# Mutating a nanobody against a snake C-type lectin-like protein

The target is C-type lectin domain family 2 member B-like, from Serpentes: MLENRTKEEAALWQWKILTLTEIFRDLQIGKVLNCSICKIQWMQLSKKCYFFRNREMNWYSSQAFCQEENADLMVVTSKEEMQFLKFHASMQYYLDPKRYQYDKFWIGLAYDIVERRWLWIDGTAFKPSRYGALGDHGCAYVQNESLRSQPCGDVAKSICETTVQFGWSI

The starting nanobody, numbered sequentially along its chain, is: QVQLVESGGGLVQPGGSLRLSCAASGFTLSSYVVNWYRQVPGQGLEWVTSINEAGITSYADSVKGRFTVSRDNPKSTVSLQMNSLKPEDTGVYYCMAMKIHNSRDQHWGQGTQVTVSS

Structure prediction before any mutation:
Amino acid sequence: MLENRTKEEAALWQWKILTLTEIFRDLQIGKVLNCSICKIQWMQLSKKCYFFRNREMNWYSSQAFCQEENADLMVVTSKEEMQFLKFHASMQYYLDPKRYQYDKFWIGLAYDIVERRWLWIDGTAFKPSRYGALGDHGCAYVQNESLRSQPCGDVAKSICETTVQFGWSI
Amino acid sequence: QVQLVESGGGLVQPGGSLRLSCAASGFTLSSYVVNWYRQVPGQGLEWVTSINEAGITSYADSVKGRFTVSRDNPKSTVSLQMNSLKPEDTGVYYCMAMKIHNSRDQHWGQGTQVTVSS
Repeated sequence: MLENRTKEEAALWQWKILTLTEIFRDLQIGKVLNCSICKIQWMQLSKKCYFFRNREMNWYSSQAFCQEENADLMVVTSKEEMQFLKFHASMQYYLDPKRYQYDKFWIGLAYDIVERRWLWIDGTAFKPSRYGALGDHGCAYVQNESLRSQPCGDVAKSICETTVQFGWSI
Repeated sequence: QVQLVESGGGLVQPGGSLRLSCAASGFTLSSYVVNWYRQVPGQGLEWVTSINEAGITSYADSVKGRFTVSRDNPKSTVSLQMNSLKPEDTGVYYCMAMKIHNSRDQHWGQGTQVTVSS
């Protein structure tokens, strides 16, 4: 737990340094910058912002509410994103000790009944060889360090994501 | 050209029944999950029920056993049968069609008023 927290802190600082280096390089050549930082209470990893919503909703409602923030349920595209997701999901154990279980967090992954496979909400295929198998129906969530599924009408917390935008103009 | 339209709302006494309809035109409803929401003035939207592409349904606890959602894909309609209505069921009912694997592809209806009053 401590070691994982320290690695996340180091990854965040490395991201900040790389971002500042890119901005400095662009300024040296006179490039117009779109500078944006994640909203308050949103966390940044790489070029994306993430919000862990505490309100429990079904999968459909969770996606609709992410879109109110101009975001979507999280699509995991890298090992670093999966590690980030699992780290933060495991920290939620301390927020609800009366349940003696970790909270569930919806992600943007659901079983497509027609194609009979798991697809991310952007339409790309889920790779079970990397993340484990999920069964043959429902919507996916993370609990602690495990990717799992349940009926999409059941409730869970959720994770919204959007792309970092640099939002000032000269 | 793409539309989702609710109908069947109205005034009903407590204990009564209404049947809402949600009709799609300009797109194929069969590949969409259809959700029903309701809104009481001064409050946010409350999820009521969902029916997925395969006809699998789910219901909010407050309506289980009283409401039944069904779909008729050849007619591009989804129906919400509401029985044993209570004053707290009063609100504007919206249907929303969502395609899970292109979830920015959402269609909302305009809403239909349901009033449960003695």

Every structure and outcome here comes from prediction, with nothing measured.

## N102W/R104V

What happens when two polar CDR3 residues turn hydrophobic?

The candidate scores far below the starting design, which remains the template for further mutations. Binder N102 only grazes target I121, whereas R104 forms a salt bridge with target D72. Losing that bridge may be costly, but the candidate cannot be placed reliably and neither mutation is tested alone.

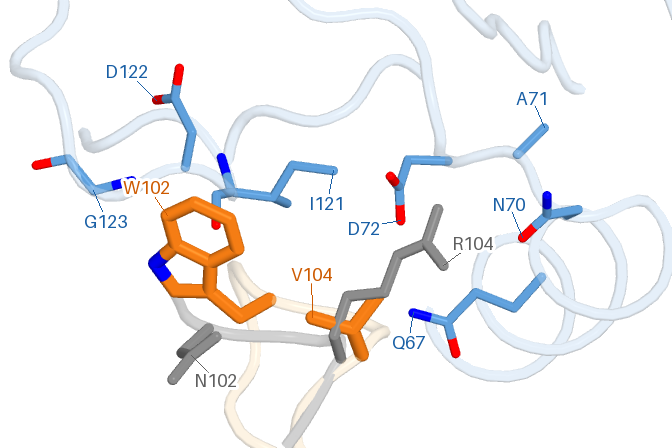
N102W/R104V, overlaid on the earlier pose, with old side chains gray, new ones orange and target residues, including D72 and I121, blue. In every panel, a dashed line is a polar contact in that particular model; only those that persist from model to model count as bonds in the text.

## N52D

How does a negative charge fare at CDR2 position 52?

The modelled interaction gets stronger, and N52D joins the template. Asparagine and aspartate both just brush target Y60 and I113. Elsewhere, binder S103 gains a hydrogen bond to target Q67, while binder M98 loses contact with target Y60. These shifts do not clearly explain the gain.

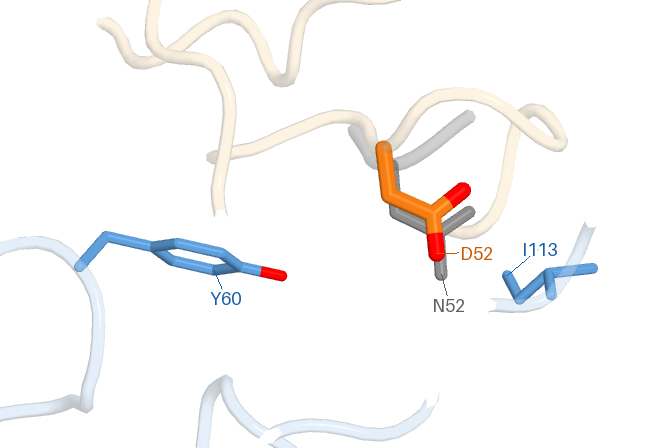
N52D beside target Y60 and I113.

## H101Y

What does a larger ring do at CDR3 position 101?

It weakens the modelled interaction. Histidine hydrogen-bonds to the backbone of target A110 and L119 and rests against both residues and D112. Tyrosine loses the L119 bond and the A110 packing, and binder S103 loses contacts too, suggesting that the longer side chain disturbs the loop.

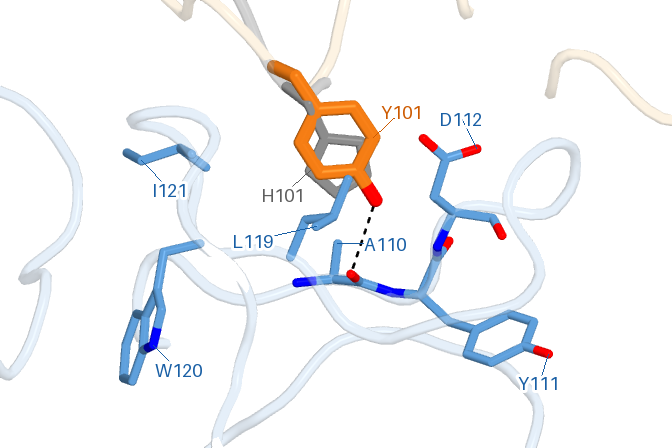
H101Y among target A110, D112 and L119.

## A54V/S58E

What comes of adding both bulk and charge to CDR2?

This pair scores below the template. Valine meets target I113 as alanine does, and glutamate turns serine's faint contact with target G153 into a backbone hydrogen bond. In CDR3, however, H101 and S103 lose hydrogen bonds to target L119 and Q67 respectively, which may outweigh that addition.

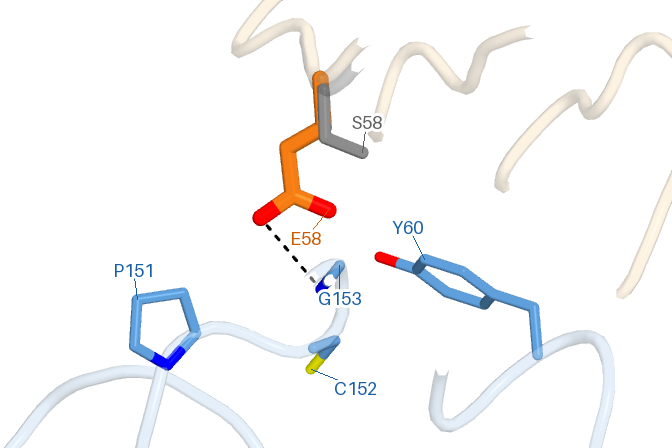
S58E near target P151, C152 and G153.

## A54V

How does A54V behave alone?

It scores about level with the template and is not kept. Either side chain lies against target I113, though binder S103 loses a hydrogen bond to target Q67. The previous drop therefore seems to involve S58E, alone or in combination with valine.

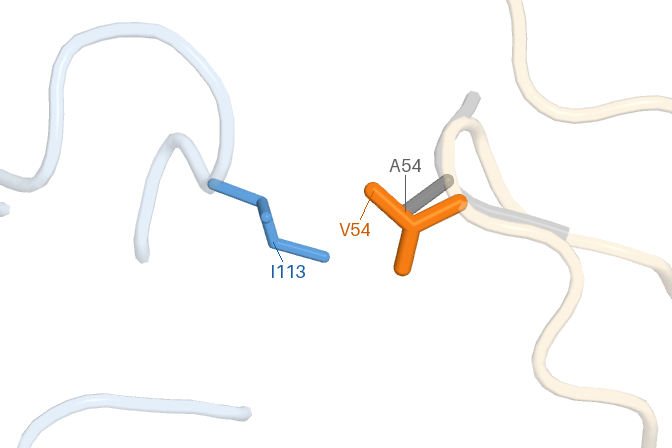
A54V next to target I113.

## S103V

Does the hydroxyl at CDR3 position 103 matter?

The modelled interaction is essentially unchanged without it, and the template keeps serine. Hydrogen bonds to target Q63 and Q67 give way to valine packing against Q63 and I121, while binder H101 loses its bonds to the target backbone. The new nonpolar contact may offset those losses.

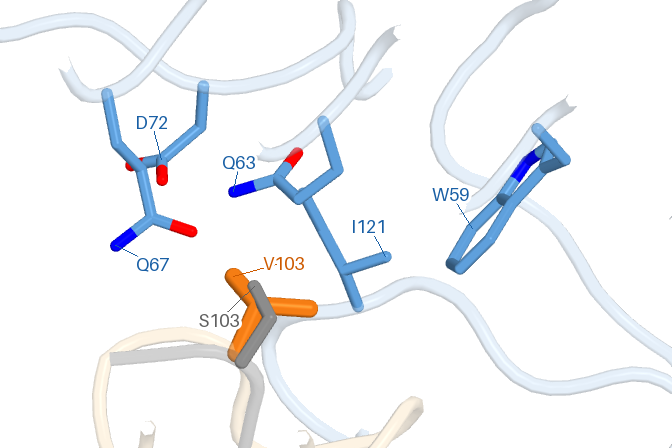
S103V with target Q63, Q67 and I121.

## S103H

And histidine at the same position?

The candidate scores about the same as the template, so serine stays. Histidine gives up serine's side-chain hydrogen bonds but lies against target D72, I121 and D122. Its backbone still bonds to target Q67 and now also to the I121 backbone. This position apparently accepts quite different contacts.

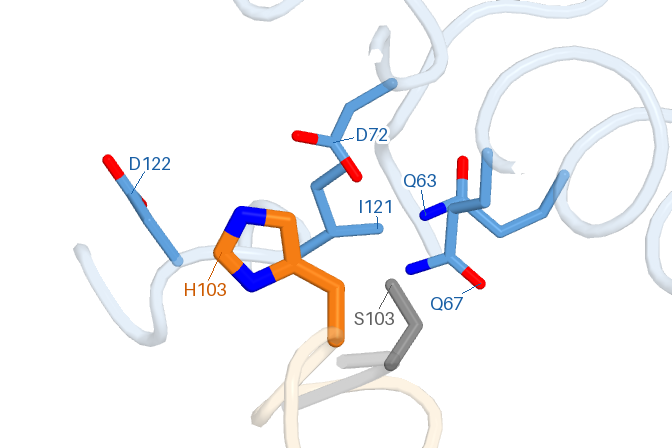
S103H with target Q67, D72, I121 and D122.

## V33M

What follows from a longer hydrophobic side chain in CDR1?

The modelled interaction gets much weaker. Binder V33 sits against target Y60, and with methionine no dependable binding arrangement emerges. The space beside that ring may suit only a compact residue, although no contacts are available to confirm this.

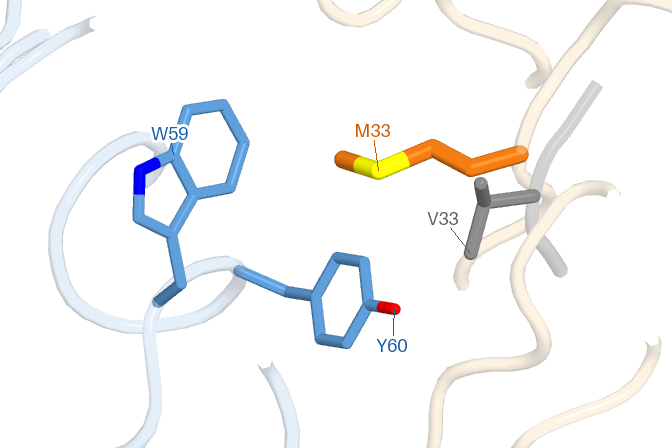
V33M beside target W59 and Y60.

## I56S

What if CDR2 position 56 becomes small and polar?

The predicted interaction holds steady, and the mutation is left behind. Neither isoleucine nor serine touches the target consistently, which probably explains the indifference. Elsewhere, binder Y37 gains packing with target S61, and binder S103 loses a bond to target Q67.

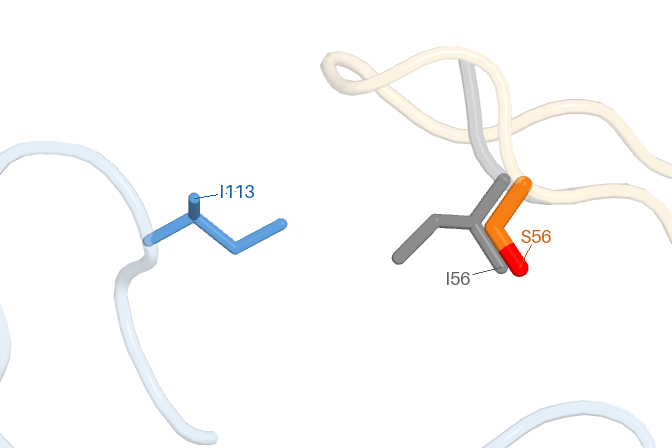
I56S shown with target I113.

## H101L/R104L

How do leucines fare at CDR3 positions 101 and 104?

They score far below the template, and the binder's placement becomes uncertain. Leucine can reproduce neither histidine's hydrogen bonds to the backbone of target A110 and L119 nor arginine's salt bridge with target D72. Replacing R104 again accompanies a large drop, but again a second mutation could be responsible.

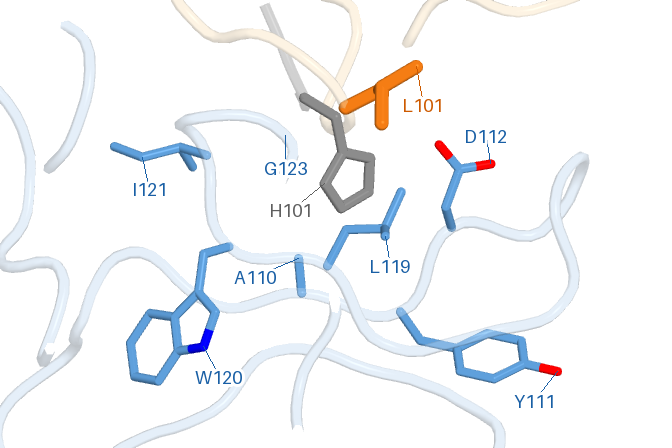
H101L among target A110, D112 and L119.

## S58E/N102R

What happens when S58E comes with an arginine in CDR3?

The modelled interaction gets stronger, and both mutations enter the template. Binder E58 again bonds to the backbone of target G153. Where N102 only skims target I121, R102 makes a backbone-to-backbone hydrogen bond with it, contacts target G123 and forms a salt bridge with target E115, despite the positive target R117 nearby.

Binder M98 and Q106 also gain contact with target A64, while binder S103 loses its hold on target Q63. Arginine plausibly drives the gain, but no candidate isolates it.

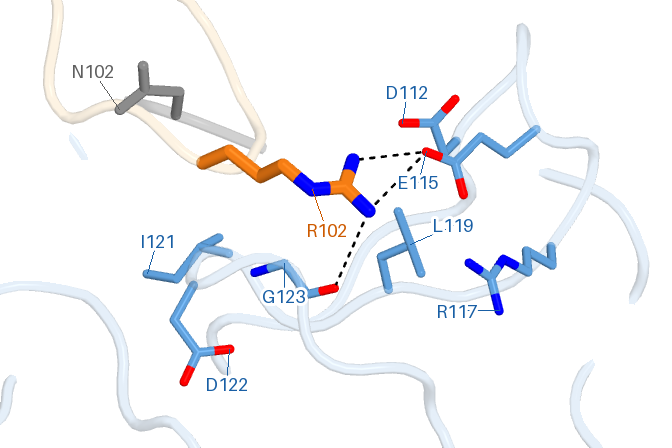
N102R near target E115, R117, I121 and G123.

## I100Y

What does an aromatic residue at CDR3 position 100 do opposite the target's own rings?

It scores far below the template. Like isoleucine, tyrosine contacts target W59 and Y60, and it adds a hydrogen bond to Y60. Yet binder H101 loses its bond and packing with target A110, and binder M98 leaves target A64. The bulkier ring probably displaces its neighbours.

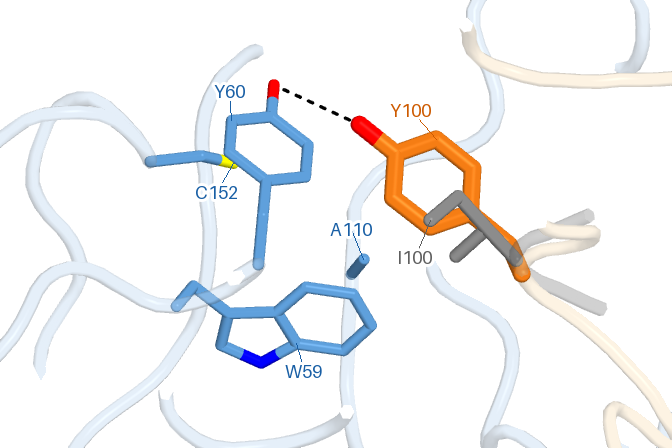
I100Y with target W59, Y60 and A110.

## E58D

Does the length of the acid at binder position 58 matter?

Shortening it leaves the modelled interaction much as it is, and glutamate stays. Aspartate loses the bond to the target G153 backbone and sits near the like-charged target D154, while binder R104 gains contact with target Q67. The G153 bond appears dispensable.

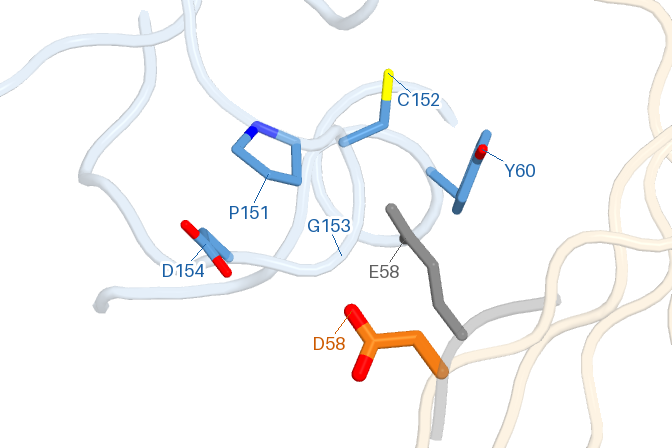
E58D near target G153 and D154.

## D52F

How does phenylalanine compare with aspartate at binder position 52?

The modelled interaction gets weaker. Aspartate by now rests against target I113, and phenylalanine extends that contact to target Y60 and C152. Binder W47 and E58 gain contacts too, but binder I100 parts from target Y60. That loss, or the missing charge, may matter more than the added packing.

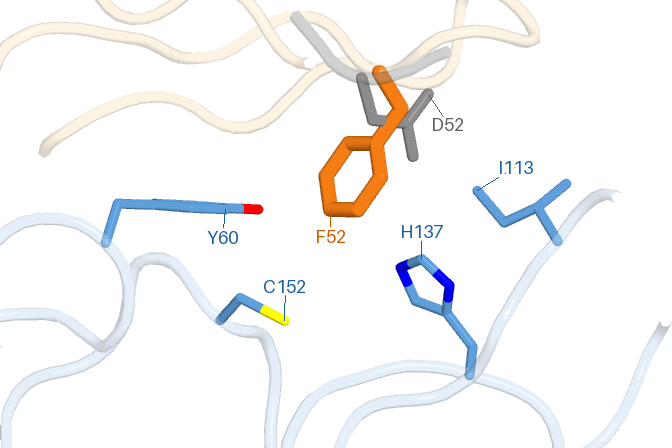
D52F among target Y60, I113 and C152.

## Q106I

What comes of trading an amide for a branched hydrocarbon at CDR3 position 106?

This candidate scores above the template and replaces it. Glutamine touches target A64 and hydrogen-bonds to target Q67. Isoleucine nestles against both, and binder R104 also gains contact with Q67. Nonpolar packing seems to suit this helix face better than a hydrogen bond that water could also supply.

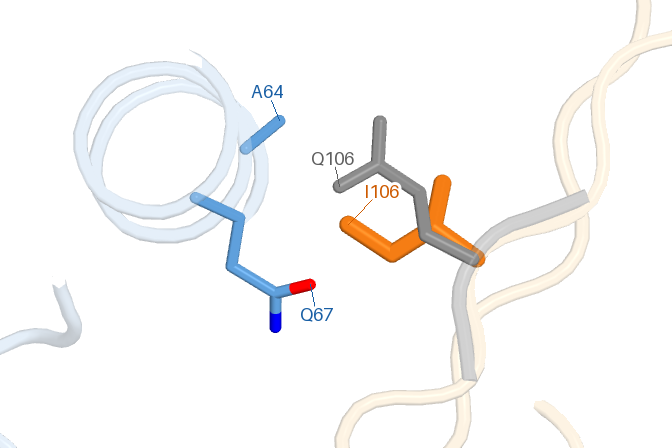
Q106I beside target A64 and Q67.

## E58L/H101F

What if binder positions 58 and 101 both become hydrophobic?

The candidate scores on a par with the template, which is retained. Leucine exchanges glutamate's bond to target G153, and its possible repulsion from target D154, for packing against target C152 and G153. Phenylalanine loses histidine's hydrogen bonds but keeps contact with target A110, D112 and L119, and adds W120. Packing may compensate for lost bonds, or one mutation may mask the other.

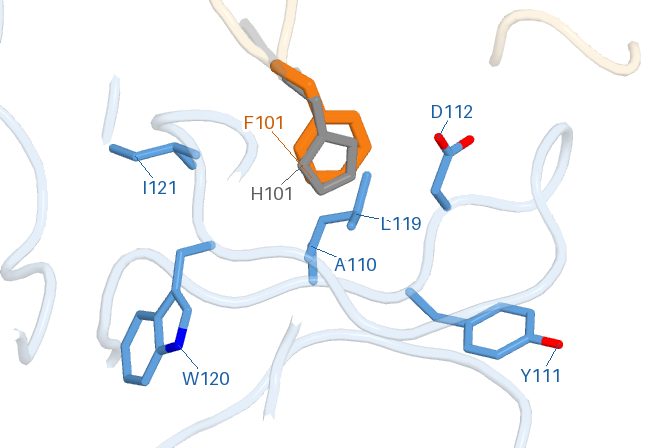
H101F among target A110, D112, L119 and W120.

## N52D/S58E/N102R/Q106I

The best design carries these four mutations and scores far above the start, with a confidently predicted interface: QVQLVESGGGLVQPGGSLRLSCAASGFTLSSYVVNWYRQVPGQGLEWVTSIDEAGITEYADSVKGRFTVSRDNPKSTVSLQMNSLKPEDTGVYYCMAMKIHRSRDIHWGQGTQVTVSS

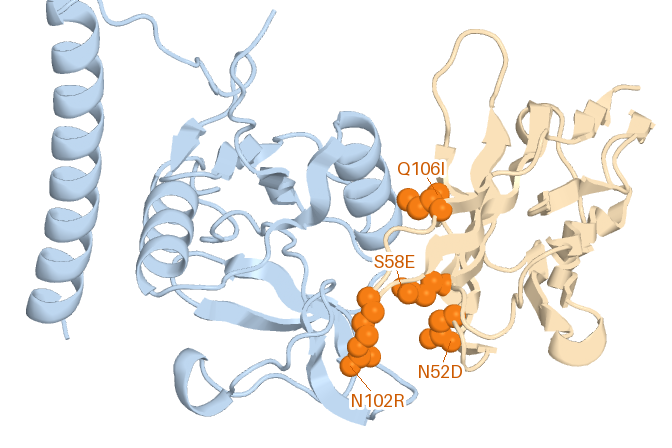
The final complex, with the target pale blue, the binder pale orange and the mutated side chains as orange spheres.

What does this target want from a binder?

The predictions favor a close fit around target W59 and Y60, supplied by binder V33, N35, S50, M98 and I100, with branched aliphatic side chains at 33 and 100. Framework Y37 and W47 meet target S61 and N58. Isoleucine is favored at 106, against target A64 and Q67, and aspartate at 52, beside target I113.

They also favor arginines at 102 and 104, facing target E115 and D72, though that evidence comes from paired mutations. Position 101 suits a ring that stays against target A110, D112 and L119: histidine, or perhaps phenylalanine. Binder positions 54, 56 and 103 tolerate the single mutations tried, while the effect at 58 seems to depend on context.

The predictions argue against methionine at 33, phenylalanine at 52, tyrosine at 100 or 101, and paired hydrophobic mutations that remove R104. A side chain that adds contacts of its own can still weaken the modelled interaction when its neighbours lose theirs.